Mutations in a minibinder against ribonuclease VapC

Our target is ribonuclease VapC from Betaproteobacteria: MSEVFLAEPPAIYLTRAPLVVDASLLAACVFGEEERDAAEARLRGFSLHAPGLIDYELTNVAVTRLRRNELTLENAVLALAEFSMMELERHAPVPEEVVTIASRYRLTAYDAAYLWLAGALKAPLATFDRQLASAASDYLGKLPAP

We start from this minibinder: DARARLRRRIIRRLRREAKETTDPEILAFVEQLIAAAEAGDDRADDALNQFEAWQGPFDGDDEDDEDDLVYVPYGTAGLSPQERLRLFADRAQQ

Predicted complex (target, then binder):
């Protein structure tokens, strides 16, 4: 065994780090046609996390697309079954902590739950929603470095 | 292919940031990571995504980003790119 020298890092890379994901991102994976491959490429190597409300948000995406005739019921059921099989850890947010974040950033409780979870897990947040990203950048940036 | 384009973009960013450090530990780690990822090592390829998530968006690359995912990093506001690269490299060696 050669002695470890400072310029030779170990071959062991990060274990699958946590990543908080939102409905905009998961909808691209589940319902997106052109965006699916790009979204999946961005998610490789992470352990995925979301508040439990993600299930209702994804279901509502399907309902909205059905109403617009952009999706058949058969395909909505198949897509949501595929979503249910994804390795995604769901969390129950702490309401009194979420309301504090929502009040500070003038967010809905639903959006604030994503910020809360990323802070609780000390994890990055991934989203296509630039307004959510902006609030998250301020919130997560002010928390102590891990 | 979407993965290959993303890999090339992340590697360009990583090389650009590595040019601004003289720390031989960091330089060696970066070259080892890039070589492994280009050789098809899945752990190295996954670590490129983690580097991207840790660094967050660049100010000057939003012209092609309207459709791109935004990573929002935890706890790195106020750190220079070199400080973020050092933290990433240290975590990868845990």

Every structure and binding effect we discuss is computed rather than measured.

Our first trial is L6W+F29N, and predicted binding is greatly reduced. Leu6, in the binder's first helix, rests against target Ala41 and Arg42, whereas tryptophan only grazes Arg42. The salt bridge from binder Asp42 to target Arg44 also disappears. The large ring may fit poorly, though losing Phe29 could also disturb the binder's own fold.

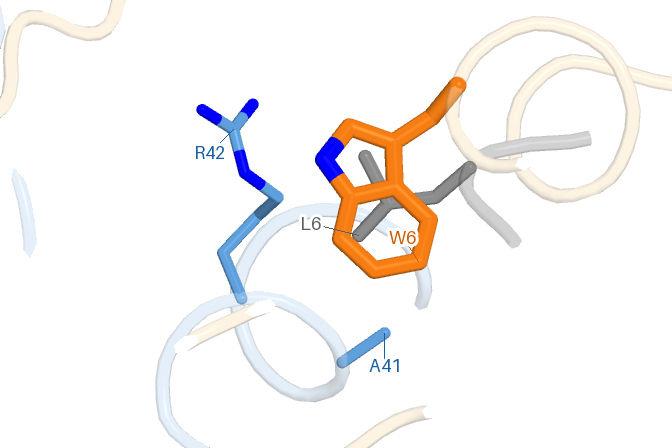
L6W beside target Ala41 and Arg42, with the old side chain gray, the new one orange and target residues blue. The close-ups each come from a single predicted structure, whose polar contacts are dashed; the discussion ignores those that don't recur across predictions.

Next, L69I+V70A scores below the starting design, still our running best. Binder Leu69, just before a short strand, touches target Leu25, Arg42 and Ala126 through Phe128. Isoleucine picks up Ala38 but loses Ala126 and Thr127. In the strand, alanine keeps Val70's backbone hydrogen bond to target Thr127 but falls short of Ala133. The backbone pairing survives, so the cost probably lies in side-chain fit.

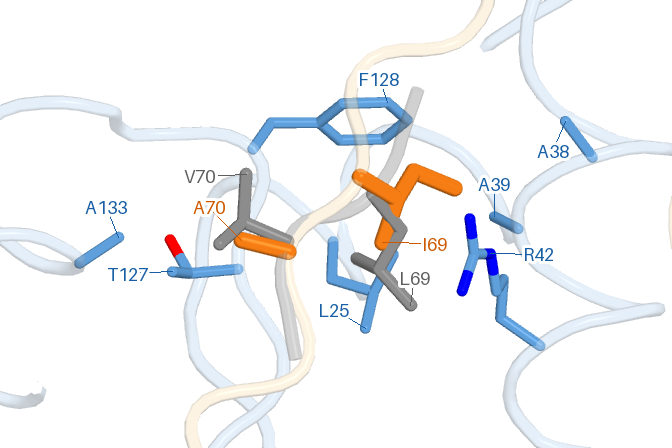
L69I+V70A with target Leu25, Ala38, Arg42, Thr127, Phe128 and Ala133.

Y74K+R91Q is predicted to weaken binding sharply. The binder's loop residue Tyr74 lies among target Gly119, Lys122, Ala123, Leu143 and Pro146, and hydrogen-bonds to the Pro144 backbone. Lysine retains only Lys122. Binder Arg91 had little contact to lose, which makes the missing aromatic ring the likelier cause.

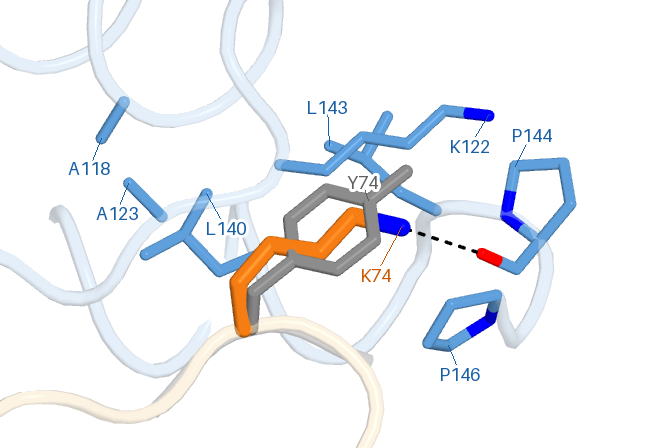
Y74K with target Lys122, Ala123, Leu143, Pro144 and Pro146.

With V72M+A77L, predicted binding is again greatly reduced. Methionine keeps binder Val72's backbone bond to target Leu125 but loses Leu140, while binder position 77 still touches target Gly141. Binder Val70 also loses target Ala133, and Tyr74 loses its hydrogen bond, suggesting that the longer methionine unsettles its neighbours.

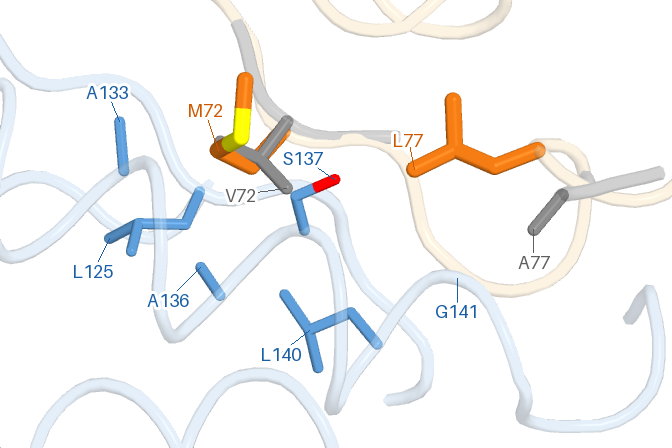
V72M+A77L with target Leu125, Ala133, Leu140 and Gly141.

E25Y+Y74R scores far below the running best. Binder position 25 stays off the interface. Arginine at 74 preserves the bond to target Pro144 and reaches Leu140, but gives up Gly119 and Pro146. A flexible, charged chain seems a poor substitute for a flat ring, even with the hydrogen bond intact.

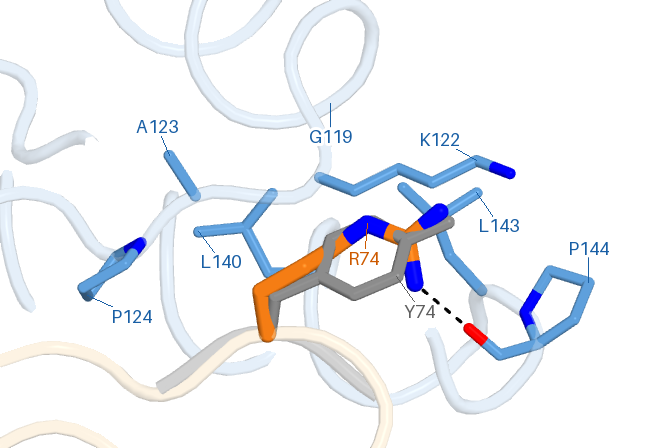
Y74R with target Gly119, Lys122, Leu140, Leu143 and Pro144.

A28F+F88Q is expected to reduce affinity severely. Binder Ala28 has no lasting contact with the target, while Phe88, in the fourth helix, covers target Leu14. The variant cannot be placed reliably, so we have no new contacts to read. Lost hydrophobic contact and a disturbed fold are both possible.

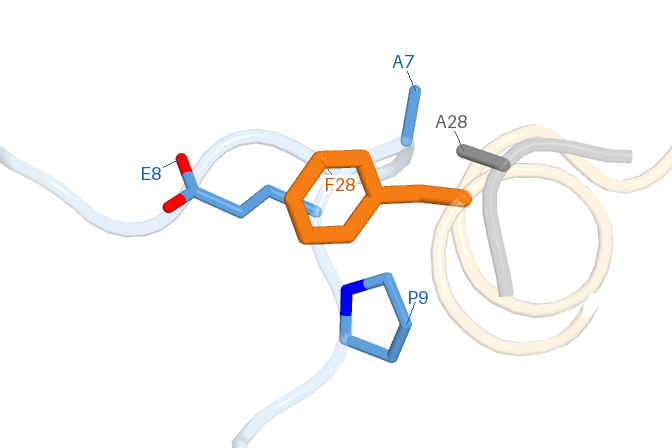
A28F, laid onto the earlier design's pose, with target Ala7, Glu8 and Pro9.

For F29H+L69M, predicted binding is reduced. Neither side chain at binder position 29 settles against the target. Methionine at 69 loses target Ala126 and Thr127, just as isoleucine did, although binder Val70 gains target Arg130. Leucine's shape appears to matter beyond its hydrophobicity.

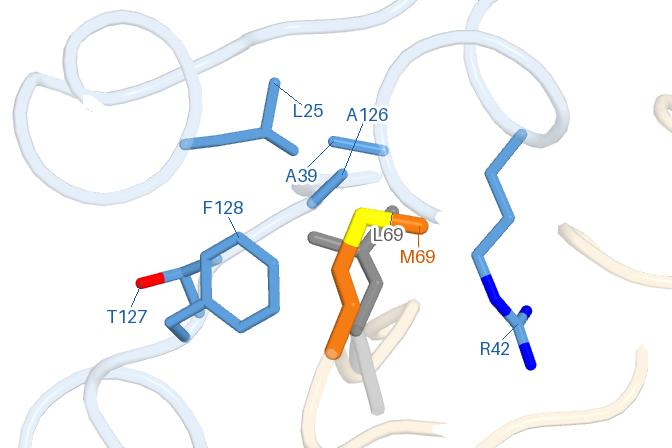
L69M with target Leu25, Arg42, Ala126, Thr127 and Phe128.

R3Y+L6I+A77E is predicted to strengthen binding. In the binder's first helix, Tyr3 keeps arginine's contacts with target Ala41 and Arg44 without putting a positive charge beside Arg44. Binder Ile6 trades target Ala41 for Ala38 and keeps Arg42. In the binder's loop, Glu77 forms a backbone hydrogen bond with target Gly141 and lies against Lys142. Elsewhere, binder Tyr71 gains a hydrogen bond to target Arg42, while binder Asp46 loses its salt bridge to Arg44. Better charge matching is a plausible explanation, but we cannot credit any one mutation. All three carry forward in the new running best.

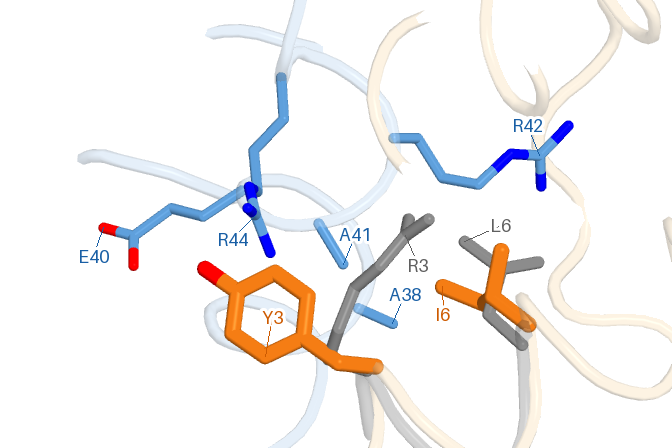
R3Y+L6I with target Ala38, Ala41, Arg42 and Arg44.

On that background, D46Q+Y74R+G75V greatly reduces predicted binding. Binder Gln46 adds contact with target Arg44, but Arg74 again loses target Gly119 and Pro146. Valine removes binder Gly75's backbone bond to target Leu140, and binder Glu77 lets go of Gly141 and Lys142. Glycine may allow a loop shape that valine resists, although the tyrosine loss clouds the comparison.

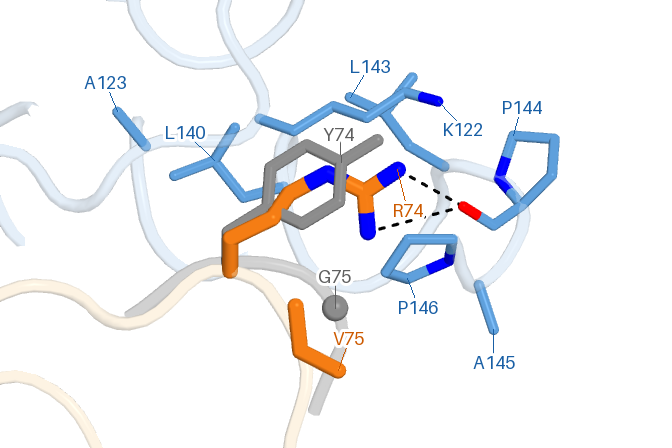
Y74R+G75V with target Lys122, Leu140, Leu143, Pro144 and Pro146.

Now take L69T+V70N+V72F, which scores far below the running best. The original binder residues span the target surface from Leu25 and Phe128 to Ala133 and Ala136. The variant's placement is too uncertain to interpret, but two polar substitutions and a bulky ring could well spoil this largely hydrophobic fit.

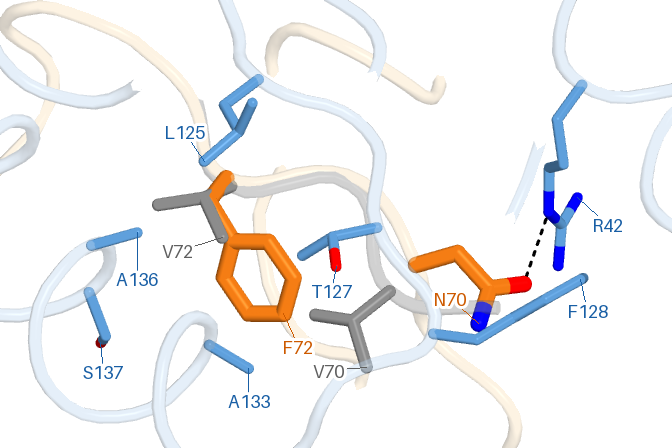
V70N+V72F with target Leu125, Thr127, Ala133, Ala136 and Ser137.

R5H+L33M+R91Y leaves predicted binding essentially unchanged. Binder position 5 stays clear of the target, and methionine at 33 keeps leucine's contact with target Ile12. Binder position 91 merely shifts its glancing contacts from target Tyr13 and Leu14 to Thr15 and Ala17. These sites look tolerant, and we keep the running best.

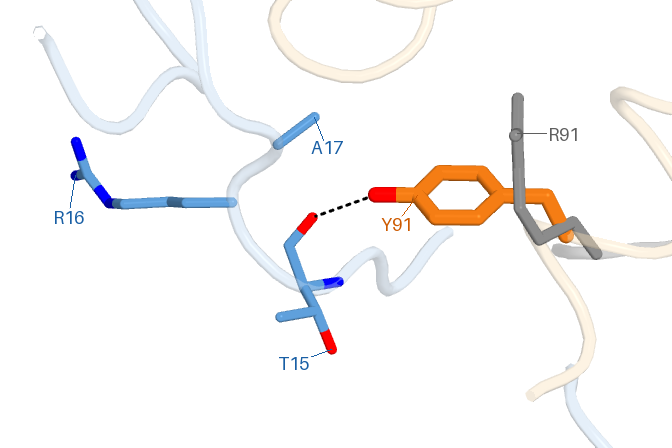
R91Y with target Thr15, Arg16 and Ala17.

R43E+D45L+D68N scores about level with the running best and is not kept. In the binder's third helix, position 43 loses a faint contact with target Ile12, Leu45 settles against target Arg44, and Asp46 regains its salt bridge there. Asparagine loosens binder position 68's hold on target Phe128. Small gains and losses may cancel.

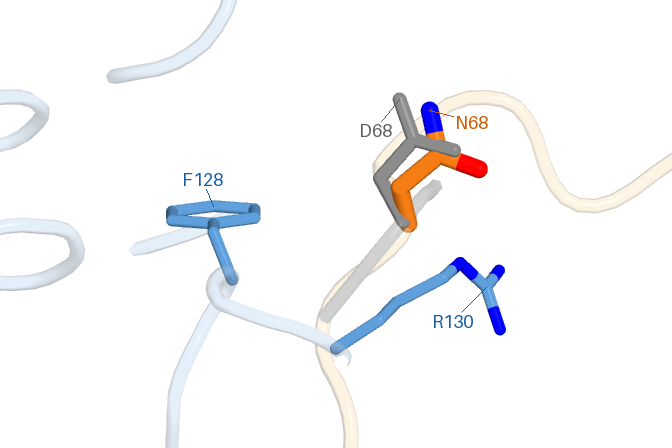
D68N with target Phe128 and Arg130.

Y71F+Q93L is expected to enhance affinity. In the binder's strand, Tyr71 touches target Leu19, Arg42, Phe46 and Ala126 and hydrogen-bonds to Arg42. Phenylalanine loses that hydrogen bonding and the Phe46 contact, while binder position 93 stays off the interface. So the contacts do not explain the gain. Perhaps burying a hydroxyl here costs more than its bonds repay, or leucine steadies the fourth helix. Both mutations join the running best.

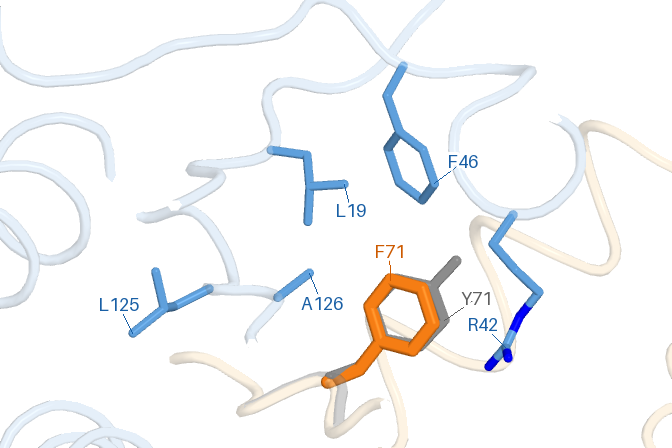
Y71F with target Leu19, Arg42, Phe46 and Ala126.

Against this design, I6S+D45S+Q50M is predicted to weaken binding. Gln50, in the binder's third helix, hydrogen-bonds to the backbone of target Thr15 and Gly45. Methionine has no amide to do that, and only brushes Ala17 and Phe46. The serines also loosen binder position 6 from target Arg42 and remove position 45's faint contact with Arg44, so the penalty may be shared.

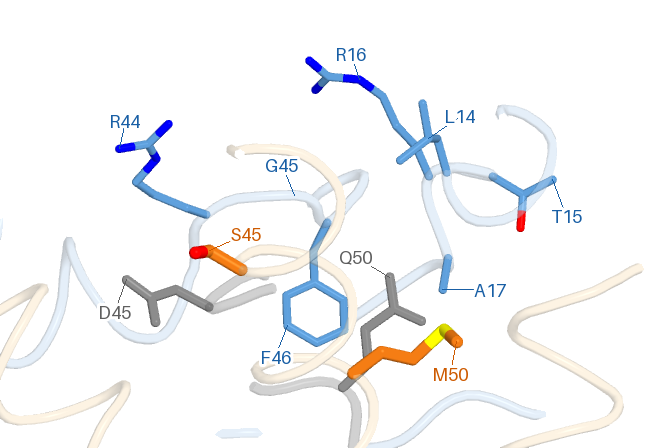
D45S+Q50M with target Thr15, Ala17, Arg44, Gly45 and Phe46.

With F58Y+A92M, predicted binding is reduced. Binder position 58 lies in a loop off the interface. Ala92, in the fourth helix, sits against target Leu14, while methionine meets Ile12 instead. Binder Leu33 loses that same Ile12, and binder Thr76 loses its backbone bond to target Gly141. The longer side chain may be displacing useful contacts.

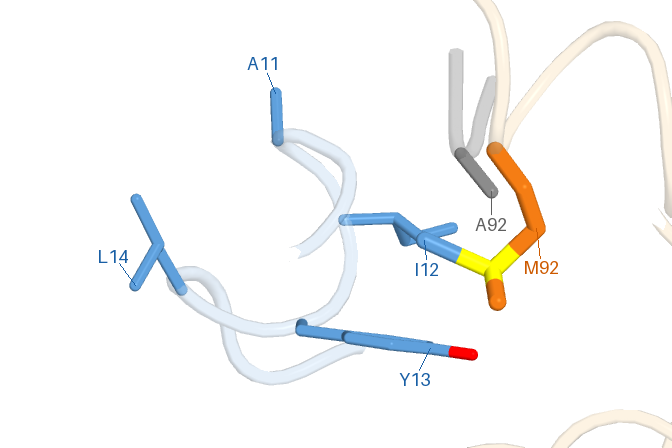
A92M with target Ala11, Ile12, Tyr13 and Leu14.

A2V+D65N+A92M scores far below the running best. Binder position 2 moves from target Asp37 to Ala38, and position 65 has no regular partner either way. Met92 gives up target Leu14 and hardly reaches Ile12. Binder Leu33 again loses Ile12, and Gln50 loses its bond to target Gly45. This fits a preference for alanine at 92, though neither trial isolates it.

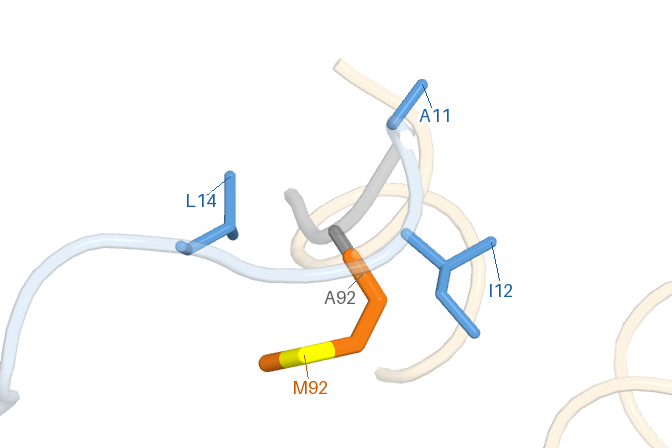
A92M with target Ala11, Ile12 and Leu14.

G60P+L69I+V70A is expected to reduce affinity. Binder position 60 does not engage the target as either glycine or proline. As before, Ile69 loses target Ala126 and Thr127, and Ala70 loses target Ala133. Seeing the same losses and outcome on two backgrounds points toward this pair of binder mutations.

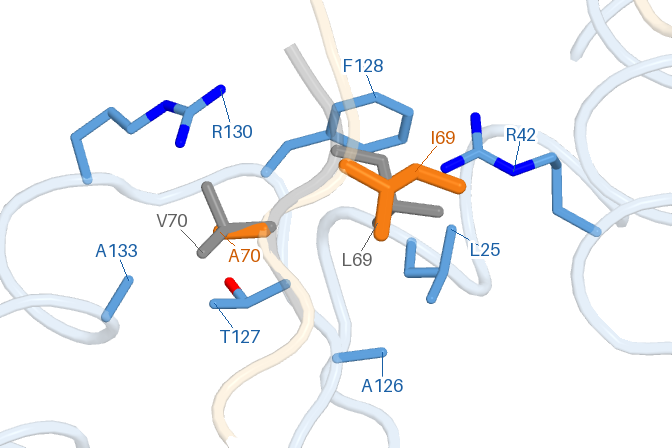
L69I+V70A with target Leu25, Ala126, Thr127, Phe128 and Ala133.

The best design overall carries R3Y+L6I+Y71F+A77E+Q93L. Its predicted binding is greatly improved over the start, and its interface is modelled with confidence. Here is its sequence: DAYARIRRRIIRRLRREAKETTDPEILAFVEQLIAAAEAGDDRADDALNQFEAWQGPFDGDDEDDEDDLVFVPYGTEGLSPQERLRLFADRALQ

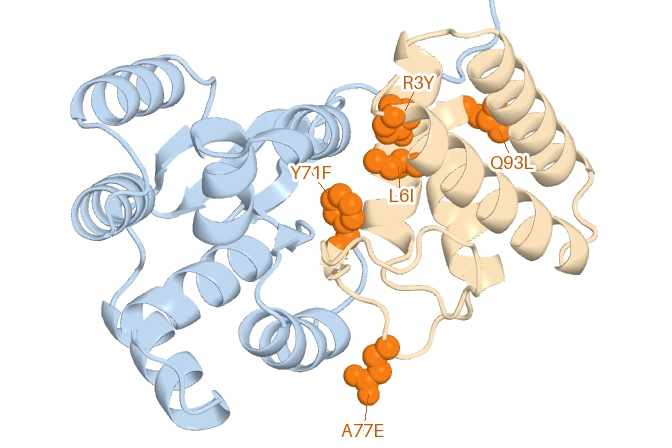
The final complex, with the target pale blue, the binder pale orange and side chains that differ from the start as orange spheres.

So what does VapC want from a binder? The predictions favor a short strand whose backbone pairs with target Leu125 and Thr127, with closely fitting hydrophobic side chains in and beside it: binder Leu69, Val70, Phe71 and Val72. In the following loop, they favor Tyr74 for its ring and hydrogen bond, Gly75 for its apparent backbone freedom, and Glu77 beside target Lys142.

On the binder's helices, they favor an uncharged residue at 3 near target Arg44, a medium-sized aliphatic one at 6, and the amides of Asn49 and Gln50 for bonding to the target's backbone, with binder Phe88 and a small Ala92 covering target Leu14. They argue against lysine or arginine at 74, larger side chains at 72, 75 or 92, and reshaping or adding polarity at 69 and 70. Since every trial combines mutations, each of these preferences remains an inference, best supported where the same contact losses recur, as at positions 69, 70 and 74.